Client: The target is a bacterial carbonic anhydrase, and the binder is a nanobody.
Target sequence: MQTIEKLLLENKAWAAEKVIDDPAFFKRLENVQKPEFLWIGCSDSRVPANEITQTLPGEIFVHRNIANLVIEDDVNALSVLEYAVVHLKVKHVIVCGHYNCGGVKAAMTDQSFGIIDGWIKGIKDLYEENRKEIDALENETDRVNRLVEHNVRKQVLTLAKTATIQKTWAREERPHIHGWVYGLKDGLIKQIFSLAPPVKSLDYQVV
Starting binder sequence: EVQLVESGGGLVQAGGSLRLSCVASGIPARELSVAWYRQPPGNERDWVATILSKSGDYADSVKGRFTVSRDNAKNTLYLQMNSLEPEDTATYYCWDIIRRIWGQGTLVTVSS

In silico complex, binder last:
């Protein structure tokens, strides 16, 4: 049996098991999509959102790219953000990076990797901005992982500046924006940074 | 401590222009991430514009008429408002996105 054919067979088995456990499982999903979360993660094959959070289909709206970036004029990521926040009305947006990230490591070298060079330029800039702090760390692993954390923080701040988030925060107390980093060594998620919606409304605090 | 103070509001006739200032203290203006909001009398707050690293981003209702800018020498952020309409009447606020700090607001009234 070919490896690709096995994926289709496993899919059939998975669907059958779901129906056995809950005959209405797929009918509910067909008609309703109400996730509370948007996940912006890395394309790294070791970091699948639903599996590492033990969530079911329909619980997390997902976007993935190299190094979990949110770039100010990236129509792809911005379209996902708008749909999740405006249409699906998610309560939380999560940027989830991971330690020992290949895209972050690439940004710390002068090597050219092709088209990805343009994609990771913002990470290179972030490294230069924080070079004194990062290069003071004793080993390469710690330097890479510190830049991973800076990168996640940067993406959370970029999300906060988007028109989608600013428009929503003007009127509503959602979404909360979270910066997470997944540990490849232990499978645990570390919270790095978060931004809540503005808590003050001038309307009911004026005397 | 970081503080933001708006000024430049006032009464202007429709079609006119105003420039609002947001003077920062406690941090260089080049390091600020600022959005402009407005609250029309008796209505909900609206997002107006955000100053980005190389440009600005604008609400559809003001795009093409309003411009954001930064003067690092004066530690000041600006909202240039042109072709003003009565619907632009509001109290305008600058807001530090990262530090969650609001200015006190400046009232703009556009008469027809």
């Amino acid at each position: 049996m070919q490896t690709i054919e096995k994926l289709l067979l496993e899919n059939k088995a998975w669907a059958a098991e779901k129906v056995i456990d809950d005959p209405a499982f797929f009918k509910r999903l067909e008609n309703v999509q109400k996730p509370e979360f948007l996940w912006i993660g890395c394309s790294d094959s070791r970091v699948p959102a639903n599996e590492i959070t033990q969530t079911l289909p329909g619980e997390i709206f997902v976007h993935r790219n190299i190094a979990n970036l949110v770039i100010e004029d990236d129509v792809n990521a911005l379209s996902v953000l708008e749909y999740a926040v405006v249409h699906l009305k998610v309560k939380h947006v999560i940027v989830c990076g991971h330690y020992n990230c290949g895209g972050v490591k690439a940004a710390m070298t002068d090597q050219s990797f092709g088209i990805i060079d343009g994609w990771i330029k913002g990470i290179k800039d972030l490294y230069e901005e924080n070079r004194k702090e990062i290069d003071a760390l004793e080993n390469e692993t710690d330097r890479v992982n510190r830049l991973v954390e800076h990168n996640v923080r940067k993406q959370v701040l970029t999300l906060a500046k988007t028109a989608t988030i600013q428009k929503t925060w003007a009127r509503e107390e959602r979404p909360h924006i979270h910066g997470w980093v997944y540990g490849l060594k232990d499978g645990l998620i570390k919270q790095i940074f978060s931004l809540a919606p503005p808590v003050k409304s001038l309307d009911y605090q004026v005397v | 401590e970081v503080q933001l103070v708006e000024s430049g509001g006032g009464l202007v006739q429709a079609g006119g222009s105003l420039r609002l200032s947001c003077v920062a203290s406690g941090i260089p203006a080049r390091e600020l991430s600022v959005a402009w909001y407005r609250q029309p009398p008796g209505n909900e707050r609206d997002w107006v514009a955000t100053i980005l690293s190389k440009s600005g981003d604008y609400a559809d209702s003001v795009k093409g008429r309003f411009t954001v800018s930064r003067d690092n020498a004066k530690n000041t952020l600006y909202l240039q408002m042109n072709s003003l309409e009565p619907e632009d009447t509001a109290t305008y606020y600058c807001w530090d996105i990262i530090r969650r700090i609001w200015g006190q607001g400046t009232l703009v009234t556009v008469s027809s």
Every structure here is modelled, and every effect on binding comes from a computed interface score, not from an experiment. Residues are counted straight along each chain, not by an antibody scheme. The first step is L52->F/S53->D, two neighbours in the binder's CDR2. What happens?

Consultant: The pair is predicted to diminish binding, so the starting design remains the baseline. L52 only grazes the target's E72 and K161, and S53 has slight contact with E72. F52 gains real contact with E72, K161 and T162, but D53 sits near E72. Both are negatively charged, so repulsion is a likely reason for the loss. Elsewhere, the binder's E44 loses its packing on R171, and Y37 and R45 each lose a hydrogen bond to the target's backbone.

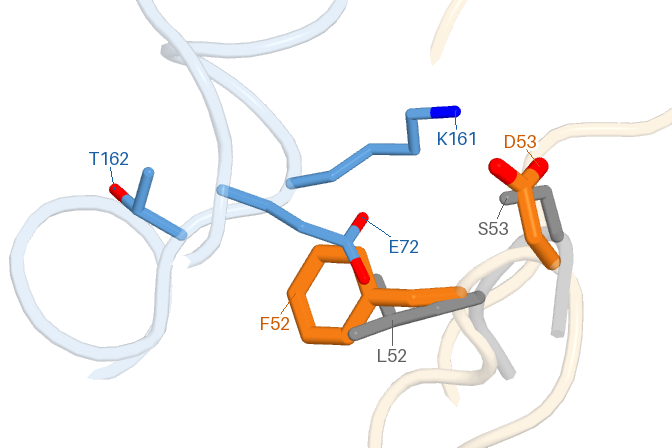
L52->F and S53->D in close-up, with the old side chains gray, the new ones orange, and target residues E72, K161 and T162 blue. In every panel, a dashed line is a polar contact in that particular model; the discussion ignores those that don't recur across predictions.

Client: Still on the starting design, the next step is P28->L/L52->V, one replacement in CDR1 and one in CDR2. How does that pair fare?

Consultant: It is predicted to bind better, and it becomes the new baseline. Position 28 has no lasting contact with the target before or after, so its share is unclear. V52 now rests against K161, which L52 hardly met. Around it, S55 gains a hydrogen bond to K161, D57 packs on the same lysine, and Y37 reaches P198. In exchange, S33 gives up its hydrogen bond to K161 and Y37 one to the backbone of Q166. Perhaps the smaller valine lets more of CDR2 gather around K161.

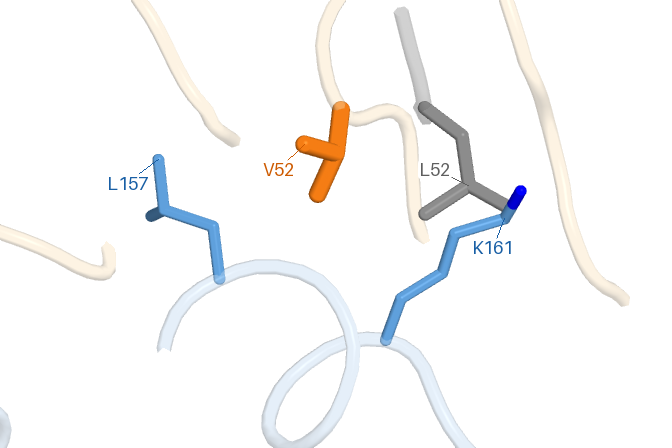
L52->V in close-up, with target residues L157 and K161.

Client: From that baseline, consider S33->N/I98->N, which puts asparagine in both CDR1 and CDR3.

Consultant: Computed binding goes down sharply, and the baseline stays. I98 lies against a nonpolar group on the target, L157, F193 and L195, while S33 has only faint contact with L157. Both asparagines instead form hydrogen bonds to Q166, and the whole binder settles in a different pose. A likely reason is that polar asparagine is a poor replacement for isoleucine among those nonpolar side chains.

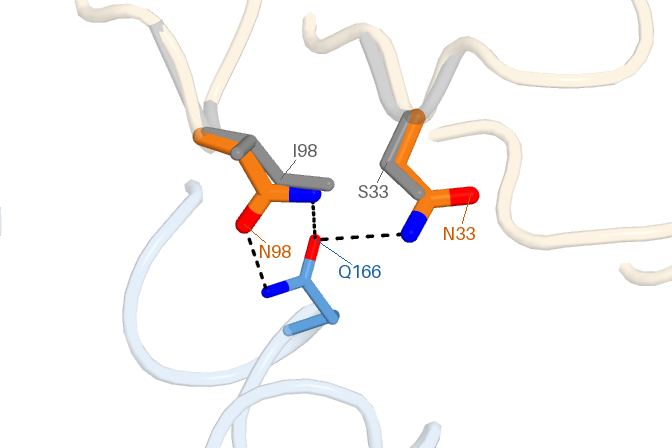
S33->N and I98->N in close-up, with target residue Q166.

Client: What about D57->E/W95->F, a longer acid in CDR2 and a smaller aromatic ring in CDR3?

Consultant: This one is predicted to be strongly deleterious, so it is not carried forward. W95 covers W169, P197 and P198; F95 keeps only P198, plausibly because its ring is smaller. E57 retains the negative charge of D57 but loses contact with K161, and V52 and S55 let go of that lysine too. New contacts from R100 and W102 to the loop at A196, P198 and V199 don't make up the difference in the prediction.

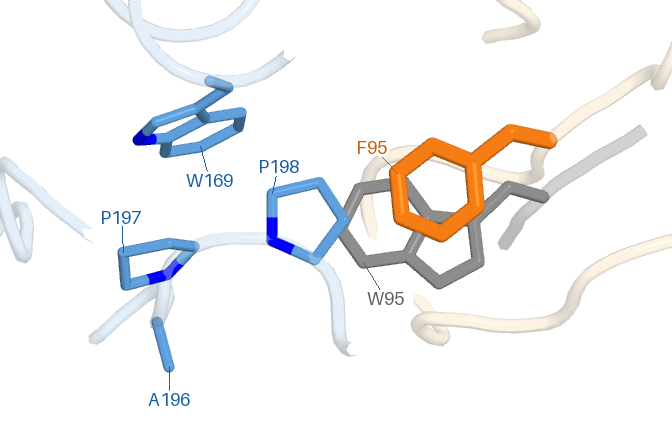
W95->F in close-up, with target residues W169, A196, P197 and P198.

Client: Next comes S55->R/I97->K, which brings a positive charge into CDR2 and another into CDR3.

Consultant: The pair is predicted to bind much worse, and the baseline holds. The model finds no reliable placement for this variant, so its new contacts can't be read. In the baseline, S55 hydrogen-bonds to K161 and I97 packs against W169 and L195. The charges offer a plausible reason: R55 would face a lysine of like charge, and K97 would sit among largely nonpolar neighbours.

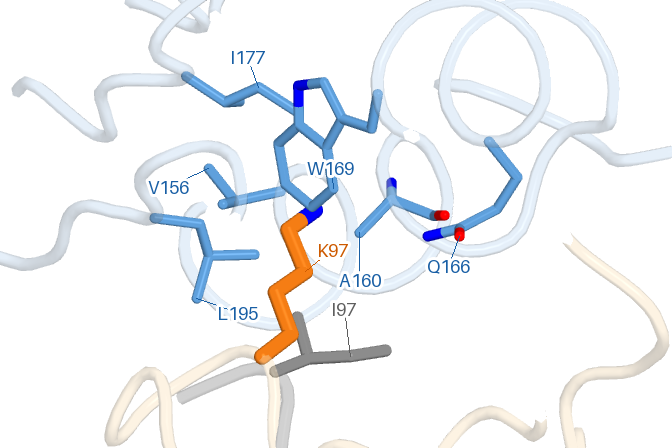
I97->K in close-up, with target residues V156, A160, Q166, W169, I177 and L195.

Client: Now a triple replacement, G56->M/D57->E in CDR2 with I98->R in CDR3. Does it help?

Consultant: No, it is predicted to diminish binding by a large margin, and the baseline is unchanged. Again the modelled pose is too uncertain to interpret. What stands to be lost is D57's contact with K161 and I98's packing on L157, F193 and L195; G56 has little contact to lose. Arginine's charge seems ill suited to that nonpolar group, though the three changes can't be told apart.

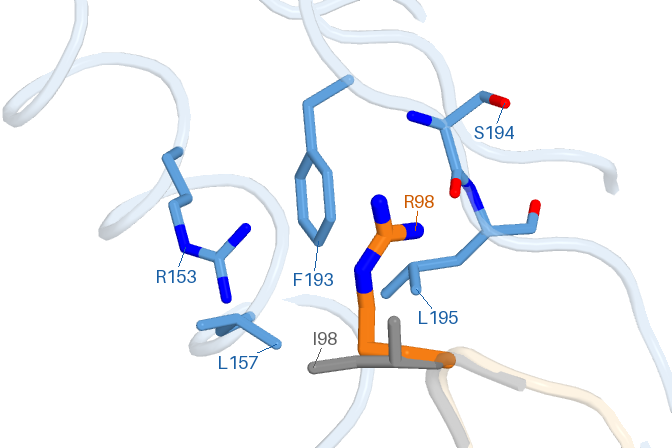
I98->R in close-up, with target residues R153, L157, F193, S194 and L195.

Client: W95->Y/I98->L stays closer to the original chemistry in CDR3: aromatic for aromatic, nonpolar for nonpolar. What is its effect?

Consultant: Computed binding falls steeply even so, and the baseline remains. The binder shifts to another pose. Y95 touches P198 but no longer W169 or P197, and L98 ends up on K161, away from L157, F193 and L195. Tyrosine's smaller ring may cover less of the surface than tryptophan does, but the shift in pose prevents blaming either replacement alone.

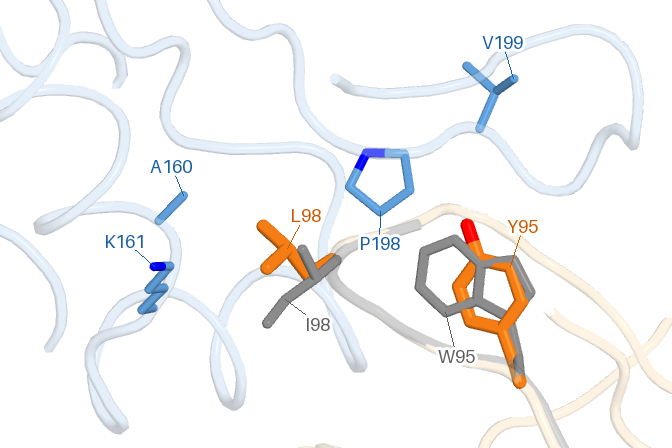
W95->Y and I98->L in close-up, with target residues A160, K161, P198 and V199.

Client: S55->D/G56->E places two acids side by side in CDR2, near K161. How does that step turn out?

Consultant: It is predicted to be strongly deleterious, and the replacements are dropped. D55 does form a salt bridge with K161, where S55 had a hydrogen bond. It also comes close to E72, whose matching negative charge probably offsets the gain. E56 finds no stable partner, and G56 had only a slight brush with K161. Farther away, E44 loses its salt bridge with R171, while E1 picks up contact with V207.

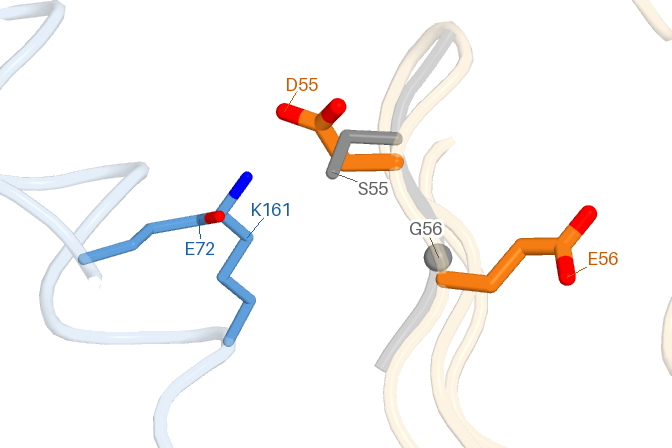
S55->D and G56->E in close-up, with target residues E72 and K161.

Client: The next step spans three loops: A35->P in CDR1, V52->L in CDR2 and R100->A in CDR3.

Consultant: This trio is predicted to bind worse, so the baseline stands. R100 packs on A196 and hydrogen-bonds to the backbone of P197; A100 does neither, as expected of a short side chain with no polar group. P35 packs on Q166, which A35 scarcely met, and L52 still touches K161. However, S55 and D57 lose their contacts with that lysine, and Y37 loses P198. New contacts from S53 to E72 and I97 to A160 don't compensate, and the replacements can't be separated.

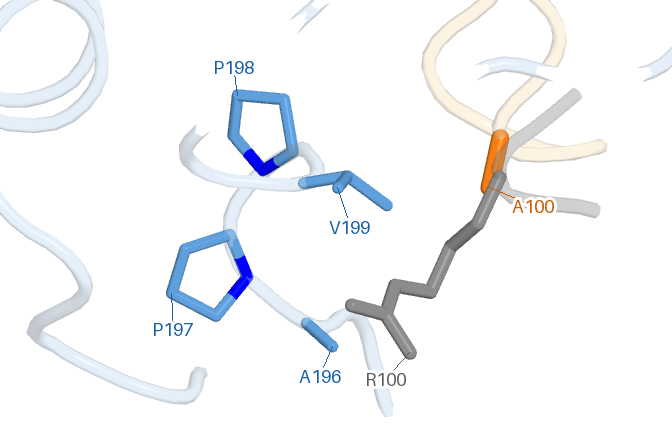
R100->A in close-up, with target residues A196, P197, P198 and V199.

Client: G56->N/I97->V looks mild on paper, with a small polar residue in CDR2 and a slightly shorter nonpolar one in CDR3. Is it?

Consultant: Not by this prediction: binding is computed to be far worse, and the baseline is kept. No dependable pose emerges, so the contacts can't explain the size of the drop. I97 normally packs on W169 and L195, and valine, being smaller, may fill that space less well. G56 barely meets K161, so what N56 adds or costs is unknown.

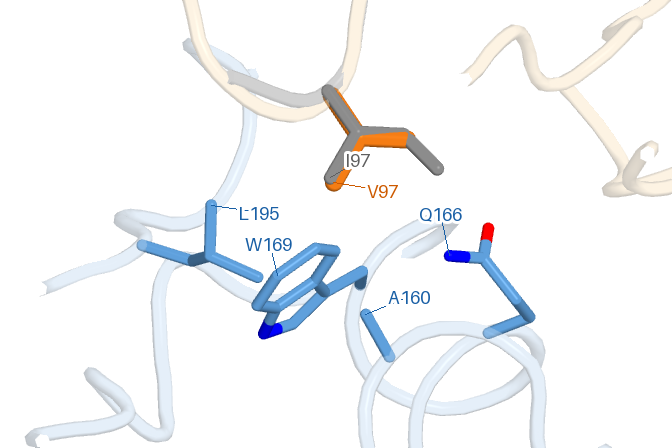
I97->V in close-up, with target residues A160, Q166, W169 and L195.

Client: What does V52->P/I97->G do, with proline in CDR2 and glycine in CDR3?

Consultant: It is predicted to weaken binding greatly, leaving the baseline in place. The variant's pose is unreliable, so only the old contacts are informative: V52 on K161, and I97 on W169 and L195. Glycine has no side chain to pack there, which probably matters, though P52 may contribute as well.

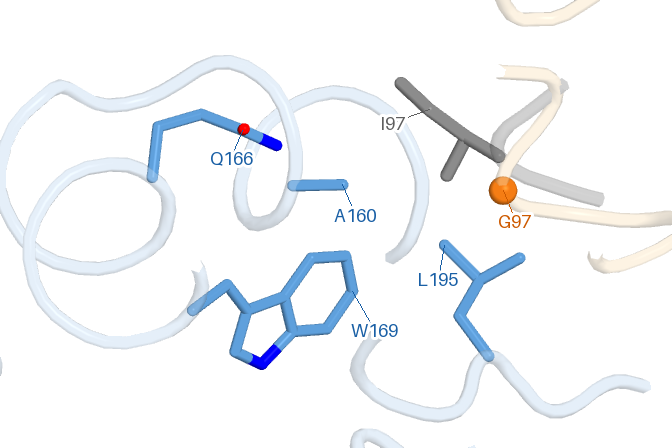
I97->G in close-up, with target residues A160, Q166, W169 and L195.

Client: Another triple follows: G56->L/D57->G in CDR2 and I97->K in CDR3.

Consultant: The result is a large predicted loss, and nothing is carried forward. The model can't place this variant with confidence either. G57 has no side chain with which to keep D57's contact with K161, and K97 would bring a charge to the side of W169 and L195. The charge is a reasonable suspect, but L56 and G57 change at the same time.

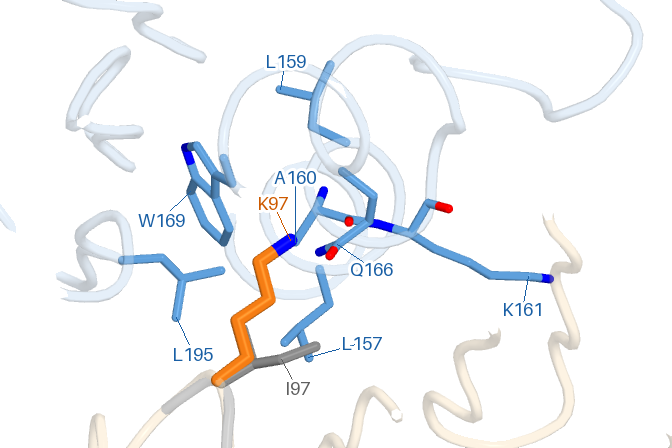
I97->K in close-up, with target residues L157, L159, A160, K161, Q166, W169 and L195.

Client: I97->V/I98->Q changes two adjacent CDR3 residues. Where does that leave binding?

Consultant: Much worse, according to the prediction, so the baseline survives. With no trustworthy pose, the new contacts remain unknown. The old pair divides the work: I97 covers W169 and L195, while I98 covers L157, F193 and L195. Glutamine's polarity probably fits poorly beside those nonpolar residues, though V97 could share the blame.

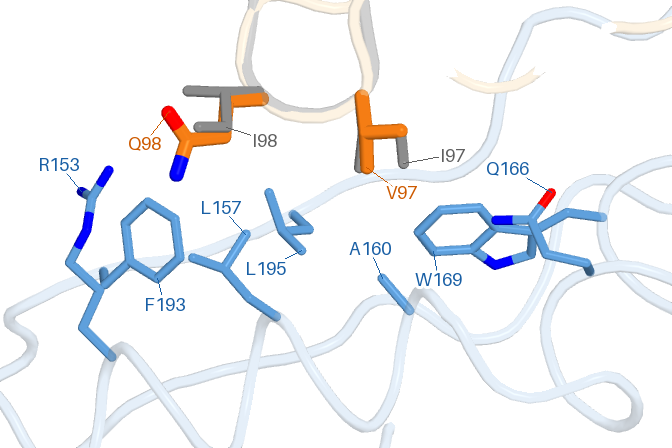
I97->V and I98->Q in close-up, with target residues R153, L157, A160, Q166, W169, F193 and L195.

Client: Next is D57->T in CDR2 with I98->T/R100->Q in CDR3.

Consultant: The three together are predicted to boost binding, and they form the new baseline. T57 keeps D57's packing on K161 and adds a hydrogen bond to that residue's backbone. T98 gives up L157 but stays on F193 and L195. Q100 still packs on A196 and hydrogen-bonds to its backbone, where R100 bonded to that of P197. Small, partly polar threonine can apparently serve at both positions, but no single replacement can be credited.

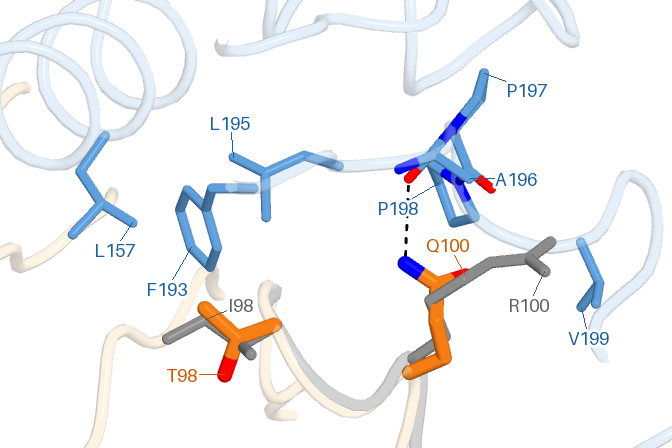
I98->T and R100->Q in close-up, with target residues L157, F193, L195, A196, P197, P198 and V199.

Client: On that new baseline, T50->D/W95->F changes one residue in CDR2 and one in CDR3. What is predicted?

Consultant: A severe drop in binding, so the pair is rejected. T50 packs on K161, and W95 covers W169, P197 and P198. An acid near a lysine might be expected to help, so the contacts don't explain D50's part, and the variant has no reliable pose to consult. The smaller ring of F95 is the more plausible weakness.

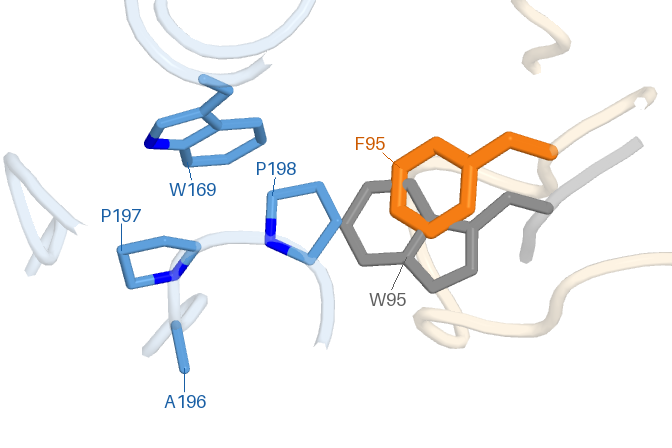
W95->F in close-up, with target residues W169, A196, P197 and P198.

Client: S53->G/I97->M is the next step, in CDR2 and CDR3. Does it change the picture?

Consultant: Yes, it is predicted to be beneficial, and the baseline moves to this design. M97 stays on A160 and W169, though it loses L195. V52 gains contact with L157, while Q100 loses its packing on A196. Position 53 has no lasting contact either way. Methionine is long and nonpolar, which may suit this surface, but the modest shift in contacts doesn't fully explain the gain.

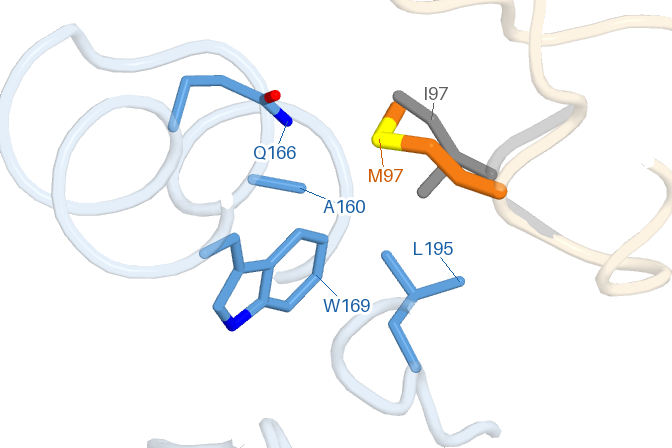
I97->M in close-up, with target residues A160, Q166, W169 and L195.

Client: And T57->I/T98->R, again pairing CDR2 with CDR3?

Consultant: That is predicted to be strongly deleterious, and the baseline stays as it is. T57 packs on K161 and hydrogen-bonds to its backbone; isoleucine's side chain can't form such a bond. T98 rests on F193 and L195, where R98 would bring a charge. The variant's pose is uncertain, so the two effects can't be weighed separately.

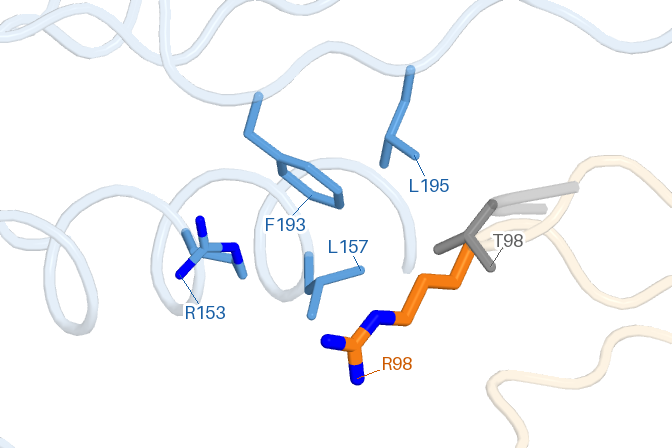
T98->R in close-up, with target residues R153, L157, F193 and L195.

Client: Which design finishes best, and what does it carry?

Consultant: The baseline from S53->G/I97->M is the best, and it is predicted to bind far better than the start. It carries P28->L, L52->V, S53->G, D57->T, I97->M, I98->T and R100->Q.
Final binder sequence: EVQLVESGGGLVQAGGSLRLSCVASGILARELSVAWYRQPPGNERDWVATIVGKSGTYADSVKGRFTVSRDNAKNTLYLQMNSLEPEDTATYYCWDMTRQIWGQGTLVTVSS

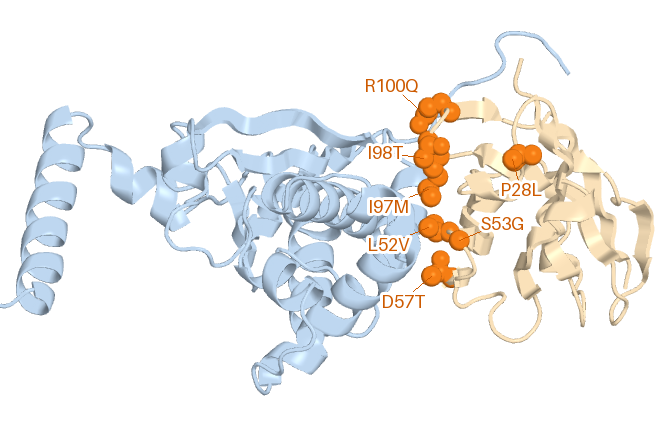
The whole final complex, with the target pale blue, the binder pale orange, and the side chains that differ from the start shown as orange spheres.

Client: So what does this target want from a binder?

Consultant: The predictions favor a large aromatic at 95, against W169, P197 and P198: tryptophan stays, and every step with phenylalanine or tyrosine there fares much worse, always alongside another change. At 97, by A160 and W169, they favor a sizeable nonpolar side chain. Methionine and isoleucine appear in the better designs; lysine, valine and glycine only in poor ones.

Position 98 faces F193 and L195, and there threonine does best. Asparagine, glutamine, arginine and even leucine accompany large losses, so being nonpolar isn't enough. At 100, a side chain able to hydrogen-bond to the backbone near A196 looks useful, as glutamine does; alanine can't.

In CDR2, K161 is the centre. Valine at 52, threonine at 50 and 57, and serine at 55 all meet it in the final model, and S55 also hydrogen-bonds to E72. Acids near E72 are best avoided, as the steps with D53 and D55 suggest. Every replacement tried at 56 comes with a large loss, so keeping glycine is the cautious choice, though its partners may be responsible.

The framework matters too, though it is never varied: E44 and D46 form salt bridges with R171, R45 hydrogen-bonds along the backbone at A170 and R171, W47 packs on A163 and Q166, and Y37 meets Q166, A170 and P198. The predictions favor leaving these in place while tuning the loops.